The binder covers a mostly helical surface of an EF-hand domain-containing protein, where exposed leucines form a hydrophobic patch edged by arginines and glutamates. No binding measurements enter this account: structures and outcomes alike are predictions.

Target sequence: MAAGEQQSREYLERHGLPALLHRLAALLLYHRPERPRQFLIEALEAVRAARRGEAAMPGVLDEADAEAAFRMLDAAGRGFVTGRQCRAALTTLGLSTAELRVGDEEEVGLPAFKEEV

The starting design is a three-helix minibinder of 82 residues: SARERRRRRFRRVLEEYVERLKAAAAAAGAEDEELDDVFEFLKERIVDIFHEFGSDGISFDEVIDELIDELREDLRERRRRR

The two are predicted to dock like this:
């Protein structure tokens, strides 16, 4: 299964589909729209307009959304997440991890998390 | 056929990805039957789009256009039951 599955994974990544799906899922999870299908149409139209140069690409997370993401990761309510979790969250949202200077086991509080996402 | 095997592999990869997203949503208390239905809809439409157009046939912009069309058609069909 590994070789054929890896080829399929690479093909989908080459065409940008995991990143698109991540963005749509993140938007749905954080906004919880009353009409998710209509919301997705609007989100996709915004992405299309941005790619055409007609508008700025809409952000997935504003400050409130970053706070919501932190609370998802910190399910135990300890007040921190790990650097590994931060890196995973950035990757899931399609954001760069290159500037993240946090060790994988280092504790990251909410203010620091907001700055990194 | 080779196409069908590729379609099944795409589906398995996307299923794995969607299951991780659903698990994250459940852990955050965001689990919702309609949300799950939407994730499944997106997964199946992406599989179908890539199967229909193959490795050579579609750009990212075309995928966006097709997803919008599929969502509008699905929404229109749901409205007819009213």
């Amino acid at each position: 299964m590994a070789a054929g599955e890896q080829q399929s994974r690479e093909y989908l990544e080459r065409h940008g589909l995991p990143a698109l799906l991540h963005r749509l899922a993140a938007l749905l999870l954080y906004h919880r729209p009353e009409r998710p299908r209509q919301f997705l149409i609007e989100a996709l139209e915004a992405v299309r307009a941005a790619r055409r140069g007609e508008a700025a690409m809409p952000g997935v997370l504003d400050e409130a959304d970053a706070e919501a993401a932190f609370r998802m990761l910190d399910a135990a309510g300890r007040g921190f997440v790990t650097g590994r979790q931060c890196r995973a969250a950035l990757t899931t949202l399609g954001l760069s991890t290159a500037e993240l200077r946090v060790g994988d086991e280092e504790e990251v509080g909410l203010p620091a998390f907001k700055e990194e996402v | 056929s080779a196409r069908e095997r590729r379609r099944r592999r795409f589906r398995r990869v996307l299923e794995e990805y969607v299951e991780r997203l659903k698990a994250a949503a459940a852990a955050a208390g965001a689990e919702d039957e309609e949300l799950d239905d939407v994730f499944e809809f997106l997964k199946e439409r992406i599989v179908d789009i890539f199967h229909e157009f193959g490795s050579d046939g579609i750009s990212f912009d075309e995928v966006i256009d097709e997803l919008i069309d599929e969502l509008r058609e699905d929404l229109r069909e749901r409205r007819r039951r009213r």

Mutations and residues belong to the binder unless marked as the target's. Each trial modifies the incumbent, the best design so far.

Problem: What does R9N/F10L/L14V/F60L do to the starting design?

Solution: The variant outperforms it in silico and becomes the incumbent. In helix 1, N9 gives up a hydrogen bond to the target's G4 backbone but rests against target G4 and E5. L10 keeps target L12 while releasing S8 and Y11, and V14 only grazes that leucine. In helix 3, L60 retains the phenylalanine's partners, target G16, L20 and R51. Smaller side chains may fit more comfortably, but the contacts do not explain the gain.

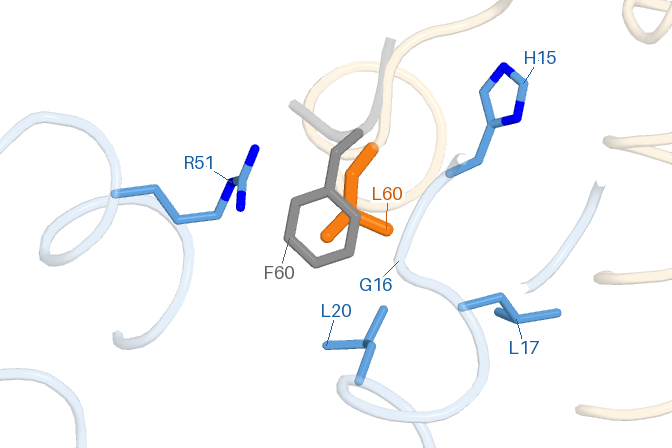
F60L is shown near target G16, L20 and R51, with the old side chain gray, the new one orange and target residues blue. The close-ups each come from a single predicted structure, whose polar contacts are dashed; the description keeps to bonds found in a majority of the models.

Problem: How does N9G/G29V/L60E/D61Q fare?

Solution: It roughly ties in silico, so the incumbent stays. G9 lets go of target G4 and E5, and loop residue V29 finds no lasting partner. E60 trades hydrophobic packing for a salt bridge to target R51, which position 61 loses. Relocating that charge pair may offset the losses.

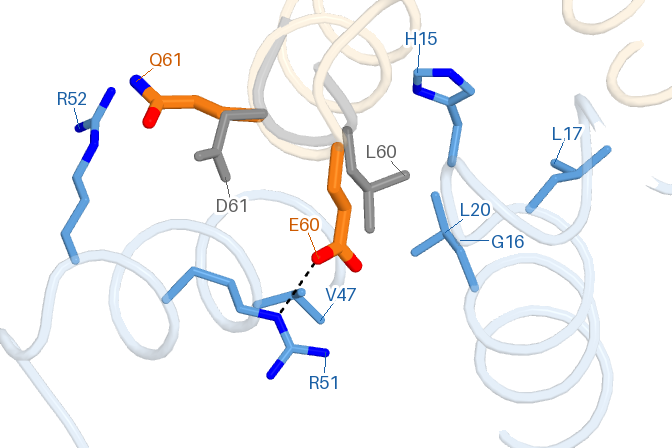
L60E/D61Q appears beside target L20, R51 and R52.

Problem: What follows from E16D/E34K/V38F/I68G?

Solution: It underperforms in silico and is dropped. D16 preserves the salt bridge to target R9. In helix 2, K34 leaves target P36 and brings positive charge near R37, while F38 shifts toward target L40 and I41. G68 loses helix 3 packing against target L44 and E45. Glycine also tends to loosen helices, making it a plausible contributor.

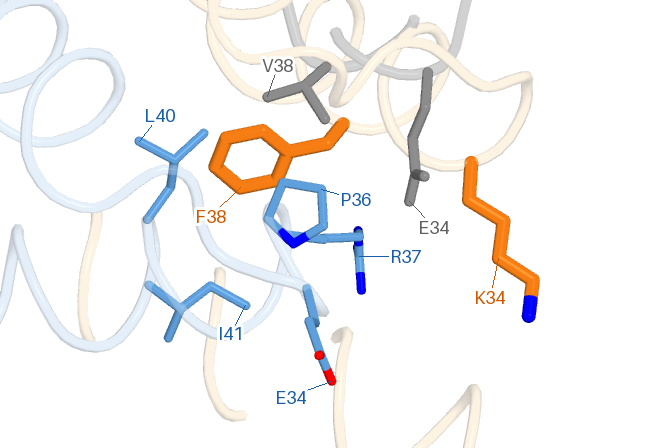
V38F/E34K is drawn with target P36, R37, L40 and I41.

Problem: Where does D37T/I46V/L75G/R78M lead?

Solution: The result underperforms the incumbent in silico. In helix 2, T37 forfeits a salt bridge to target R37, and V46 reaches target L17 but no longer L21. G75 and M78 leave the end of helix 3 without its hold around target R37. Withdrawing several partners from that arginine may be the cost.

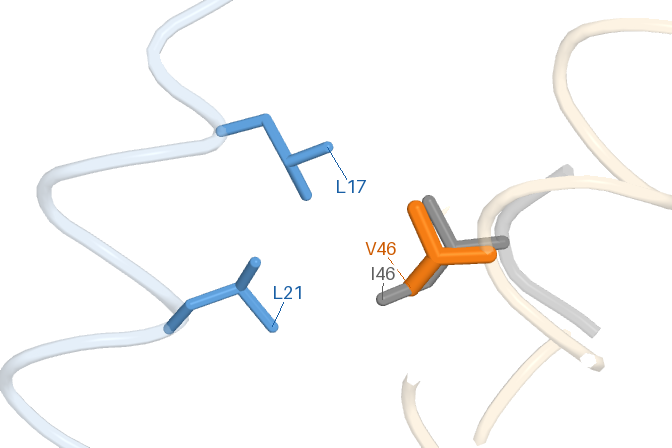
I46V faces target L17 and L21.

Problem: Does L35M/R78W change anything?

Solution: In silico it is about level, and the incumbent remains. M35 in helix 2 inherits the contact with target L28. W78 still lies against target R37, now without like-charge repulsion, but L71 loses touch with that arginine. These effects may cancel.

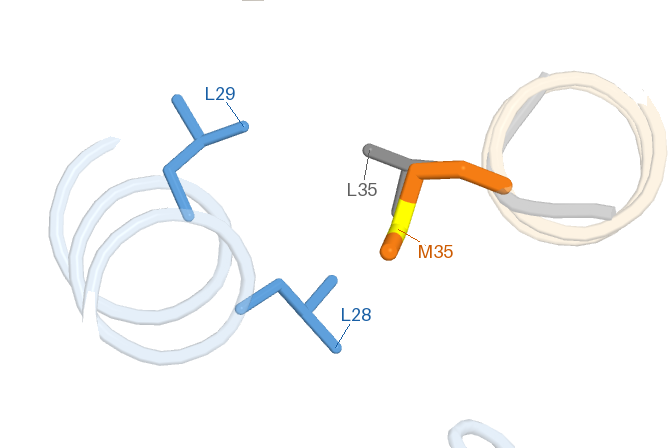
L35M sits near target L28 and L29.

Problem: What about N9G/G54R?

Solution: This pair performs much like the incumbent in silico and is not kept. G9 again releases target G4 and E5, and loop residue R54 loses the backbone hydrogen bond to target Y11. New contacts from L10 and V13 to target S8 perhaps compensate.

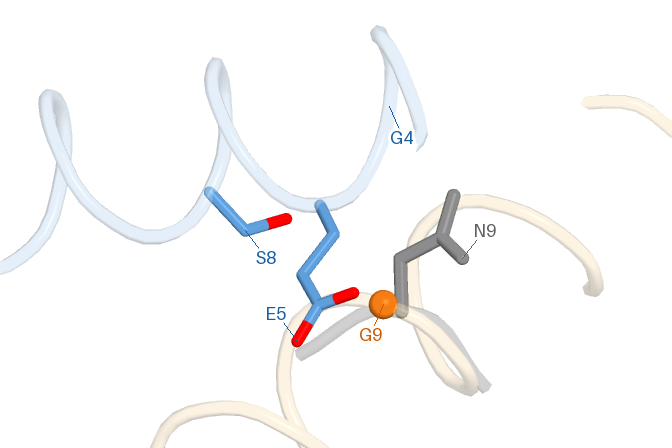
N9G is seen with target G4, E5 and S8.

Problem: How does the design respond to L60V/R72P?

Solution: It underperforms in silico, so both mutations are discarded. V60 exchanges contact with target R51 for a backbone hydrogen bond to target H15. P72 still meets target I41 but loses the salt bridge to E45. Proline lacks a backbone amide hydrogen, so it may also disturb helix 3.

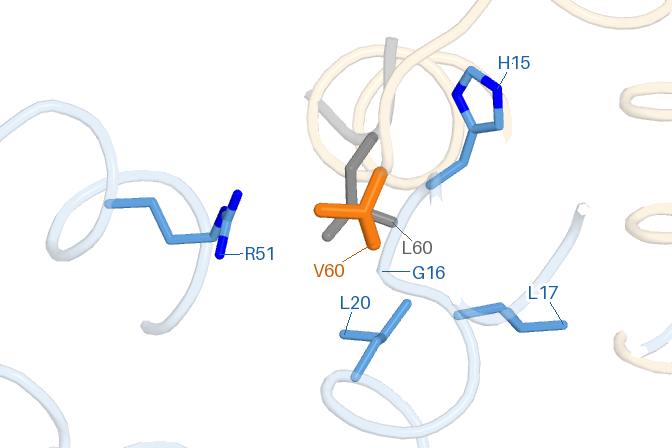
L60V lies among target H15, G16, L20 and R51.

Problem: What comes of E16D/A30Q?

Solution: A near tie in silico leaves the incumbent in place. The shorter D16 still pairs with target R9, suggesting that either acid serves. Q30 in the loop settles against target L29 and R32 without evident benefit.

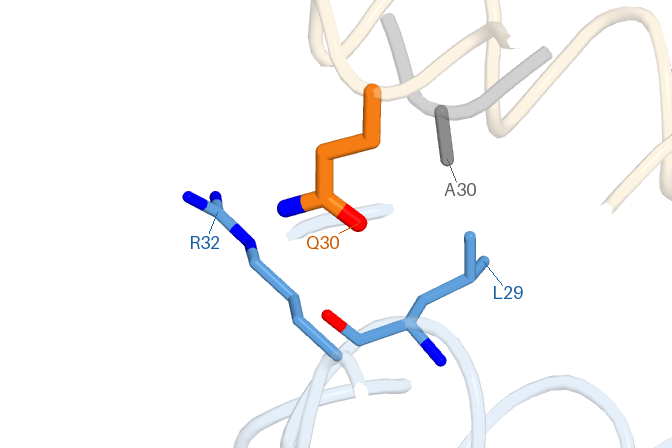
A30Q appears next to target L29 and R32.

Problem: How does A24M/L71F compare?

Solution: It outperforms the incumbent in silico, and both mutations carry forward. A24 in helix 1 has no stable partner, whereas the longer M24 reaches target A25 and L29. F71 in helix 3 keeps target R37, L40 and I41 and adds L44. Both plausibly bury more hydrophobic surface, although their contributions cannot be separated.

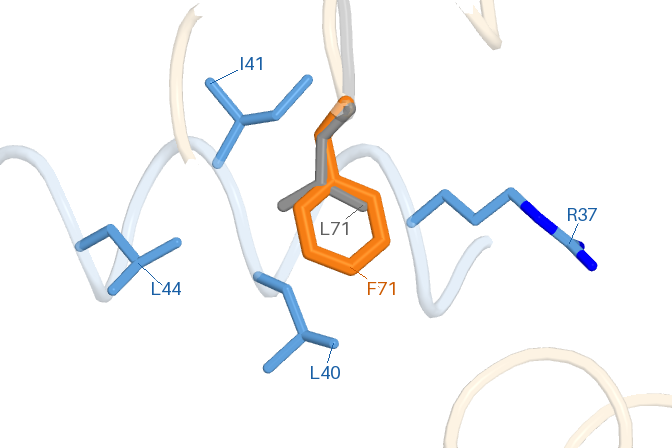
L71F is shown against target R37, L40, I41 and L44.

Problem: What is the effect of E31L/I46V/S55D/D74N?

Solution: Little changes in silico, and the incumbent stands. Loop position 31 remains unengaged, V46 again loses target L21, and D55 drops the loop's backbone hydrogen bond to target Y11. N74 replaces the salt bridge to target R37 with a hydrogen bond, so a neutral polar partner may suffice there.

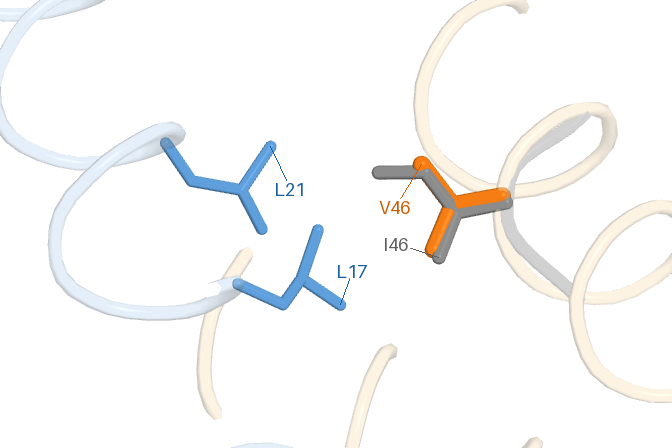
I46V is drawn beside target L17 and L21.

Problem: And D65E/D74L, both in helix 3?

Solution: This variant underperforms in silico and is set aside. E65 maintains the salt bridges to target R48 and R52, but L74 scarcely reaches target R37. Unlike aspartate or asparagine, leucine offers arginine no polar side-chain interaction, which makes it the likelier cause.

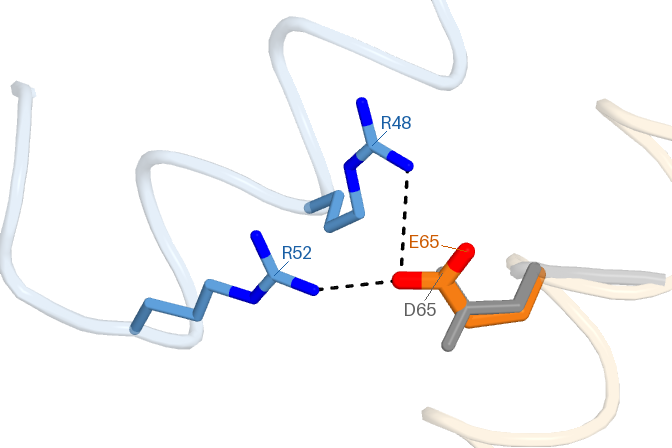
D65E faces target R48 and R52.

Problem: What happens with L42D/F50V/I64Y/L67W?

Solution: It underperforms in silico by a wide margin. In the incumbent, F50 of helix 2 nestles among target Y11, L12 and L17, I64 meets target L44, and L42 and L67 skim target L40 and L44 respectively. The variant cannot be placed reliably, so its contacts are unknown. A charge, a shrunken side chain and two bulky rings may together disrupt this hydrophobic face or the binder's fold.

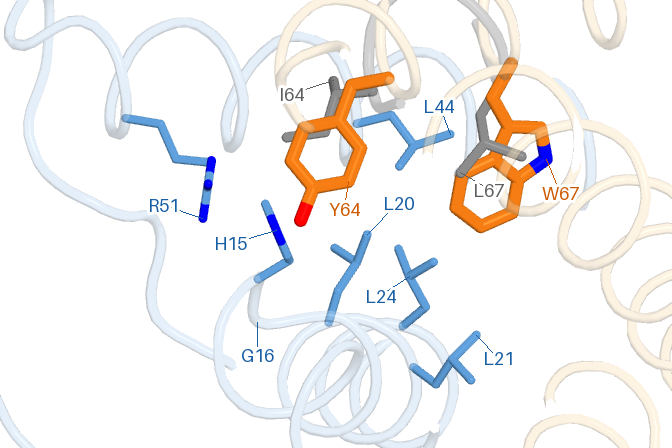
I64Y/L67W is displayed with target L20, L21, L24 and L44.

Problem: Where does D37E/V38Q/D61Y/R79Y land?

Solution: In silico it greatly underperforms the incumbent. Polar Q38 keeps target P36 but loses R37, and Y61 abandons the salt bridge to target R51 to lean on R48. Positions 37 and 79 lose their already faint contacts. M24, A28 and A30 also lose contacts with target L29 or R32, suggesting a wider shift in seating.

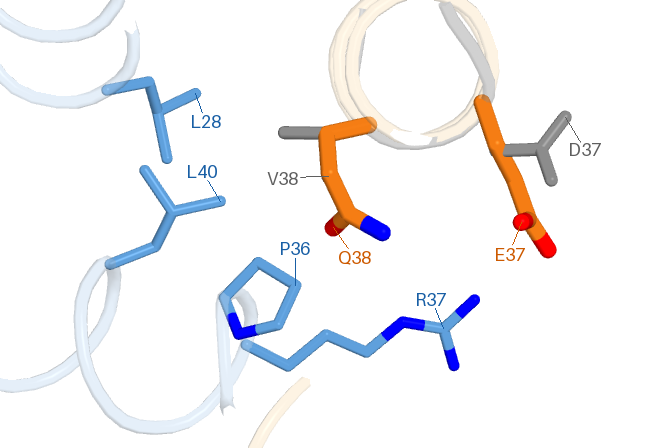
V38Q/D37E appears near target P36 and R37, with the old binder laid onto the new pose.

Problem: What does Y17F/L21E/I64V/R78K bring?

Solution: The combination underperforms in silico and is not adopted. In helix 1, both F17 and E21 lose contact with the target's L21, although E21 gains a hydrogen bond to target H22. V64 keeps target L44 and adds R48, while K78 stays against target R37. Uncovering a target leucine and placing a charge nearby is a plausible penalty.

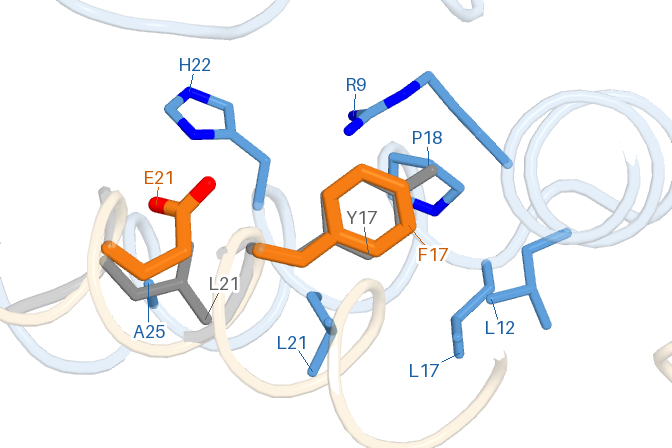
Y17F/L21E is seen with target P18, L21, H22 and A25.

Problem: How does R78Y/R79F, near the end of helix 3, turn out?

Solution: It underperforms the incumbent in silico. Y78 only brushes target R37, and F79 loses a marginal contact with target Q38. Removing like charge is apparently not enough. The lost packing may matter, since W78 retains it in a variant that ties.

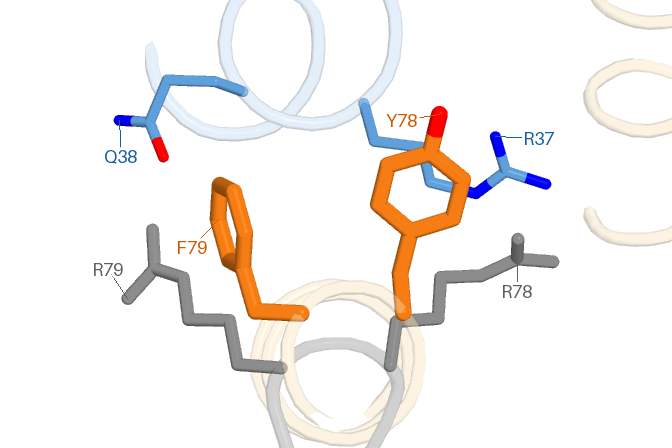
R78Y/R79F is pictured with target R37 and Q38.

Problem: What should we expect from E16W/L60Y/D61Q/I68H?

Solution: The design underperforms heavily in silico. W16 and Q61 surrender salt bridges to target R9 and R51. Y60 adds target L20, and H68 adds target I41 and hydrogen bonds to E45 and R48. These gains may not repay the lost charge pairs, particularly as Q61 now has no E60 to cover for it.

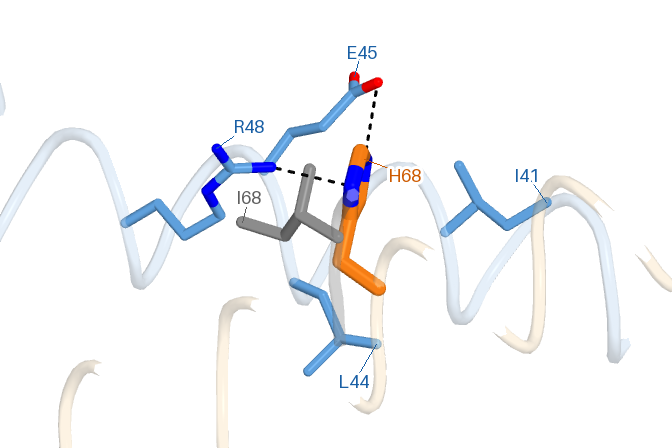
I68H sits among target I41, L44, E45 and R48.

Problem: How does M24L/E34Y/D65F/F71I perform?

Solution: It underperforms sharply in silico, and the incumbent holds. L24 no longer reaches target A25 or L29, and I71 releases target L40 and L44. Y34 gives up the salt bridge to target R37, and F65 those to target R48 and R52. Packing and charge pairing erode together, so no single mutation can be blamed.

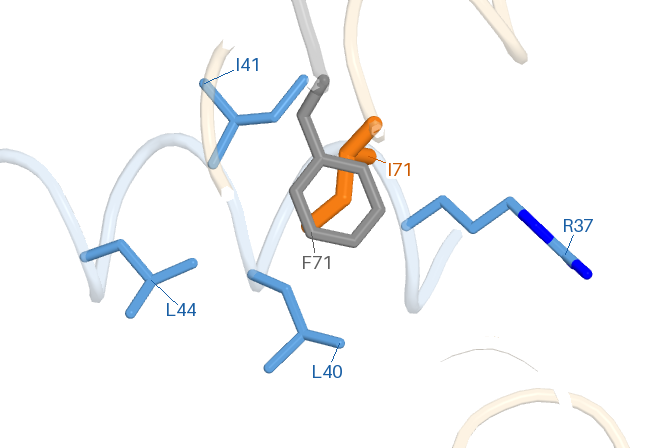
F71I is drawn with target R37, L40, I41 and L44.

The best design overall carries R9N/F10L/L14V/A24M/F60L/L71F and far outperforms the start in silico, with a confidently predicted interface: SARERRRRNLRRVVEEYVERLKAMAAAAGAEDEELDDVFEFLKERIVDIFHEFGSDGISLDEVIDELIDEFREDLRERRRRR

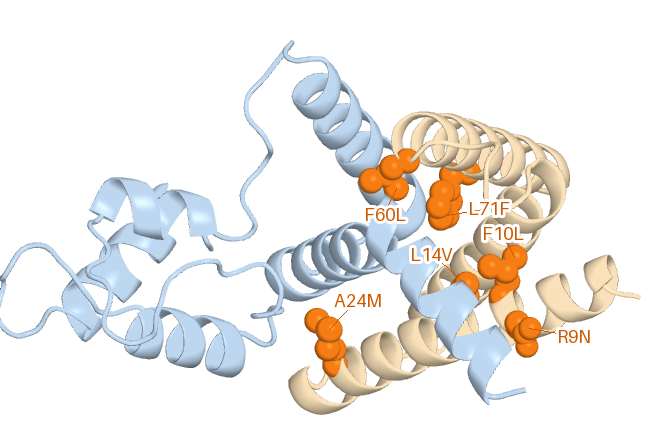
The final complex shows the target in pale blue and the binder in pale orange, with side chains that differ from the start as orange spheres.

What, then, does this target want? The predictions favor a hydrophobic center: Y17, L21 and F50 over the target's L12-to-A25 stretch, M24 reaching target L29, V38 against target P36, and I64, I68 and aromatic F71 around target L44. Smaller side chains at 9, 10, 14 and 60 are favored as a group.

Around that center, they favor acids facing arginines: position 16 for target R9, 34 and 74 for target R37, 61 for target R51, and 65 for target R48 and R52. Asparagine at 74, or moving the acid from 61 to 60, appears tolerated. Although the evidence comes from combined mutations, the predictions argue against replacing these acids with hydrophobic residues, putting charges into the center, and introducing glycine or proline into helix 3.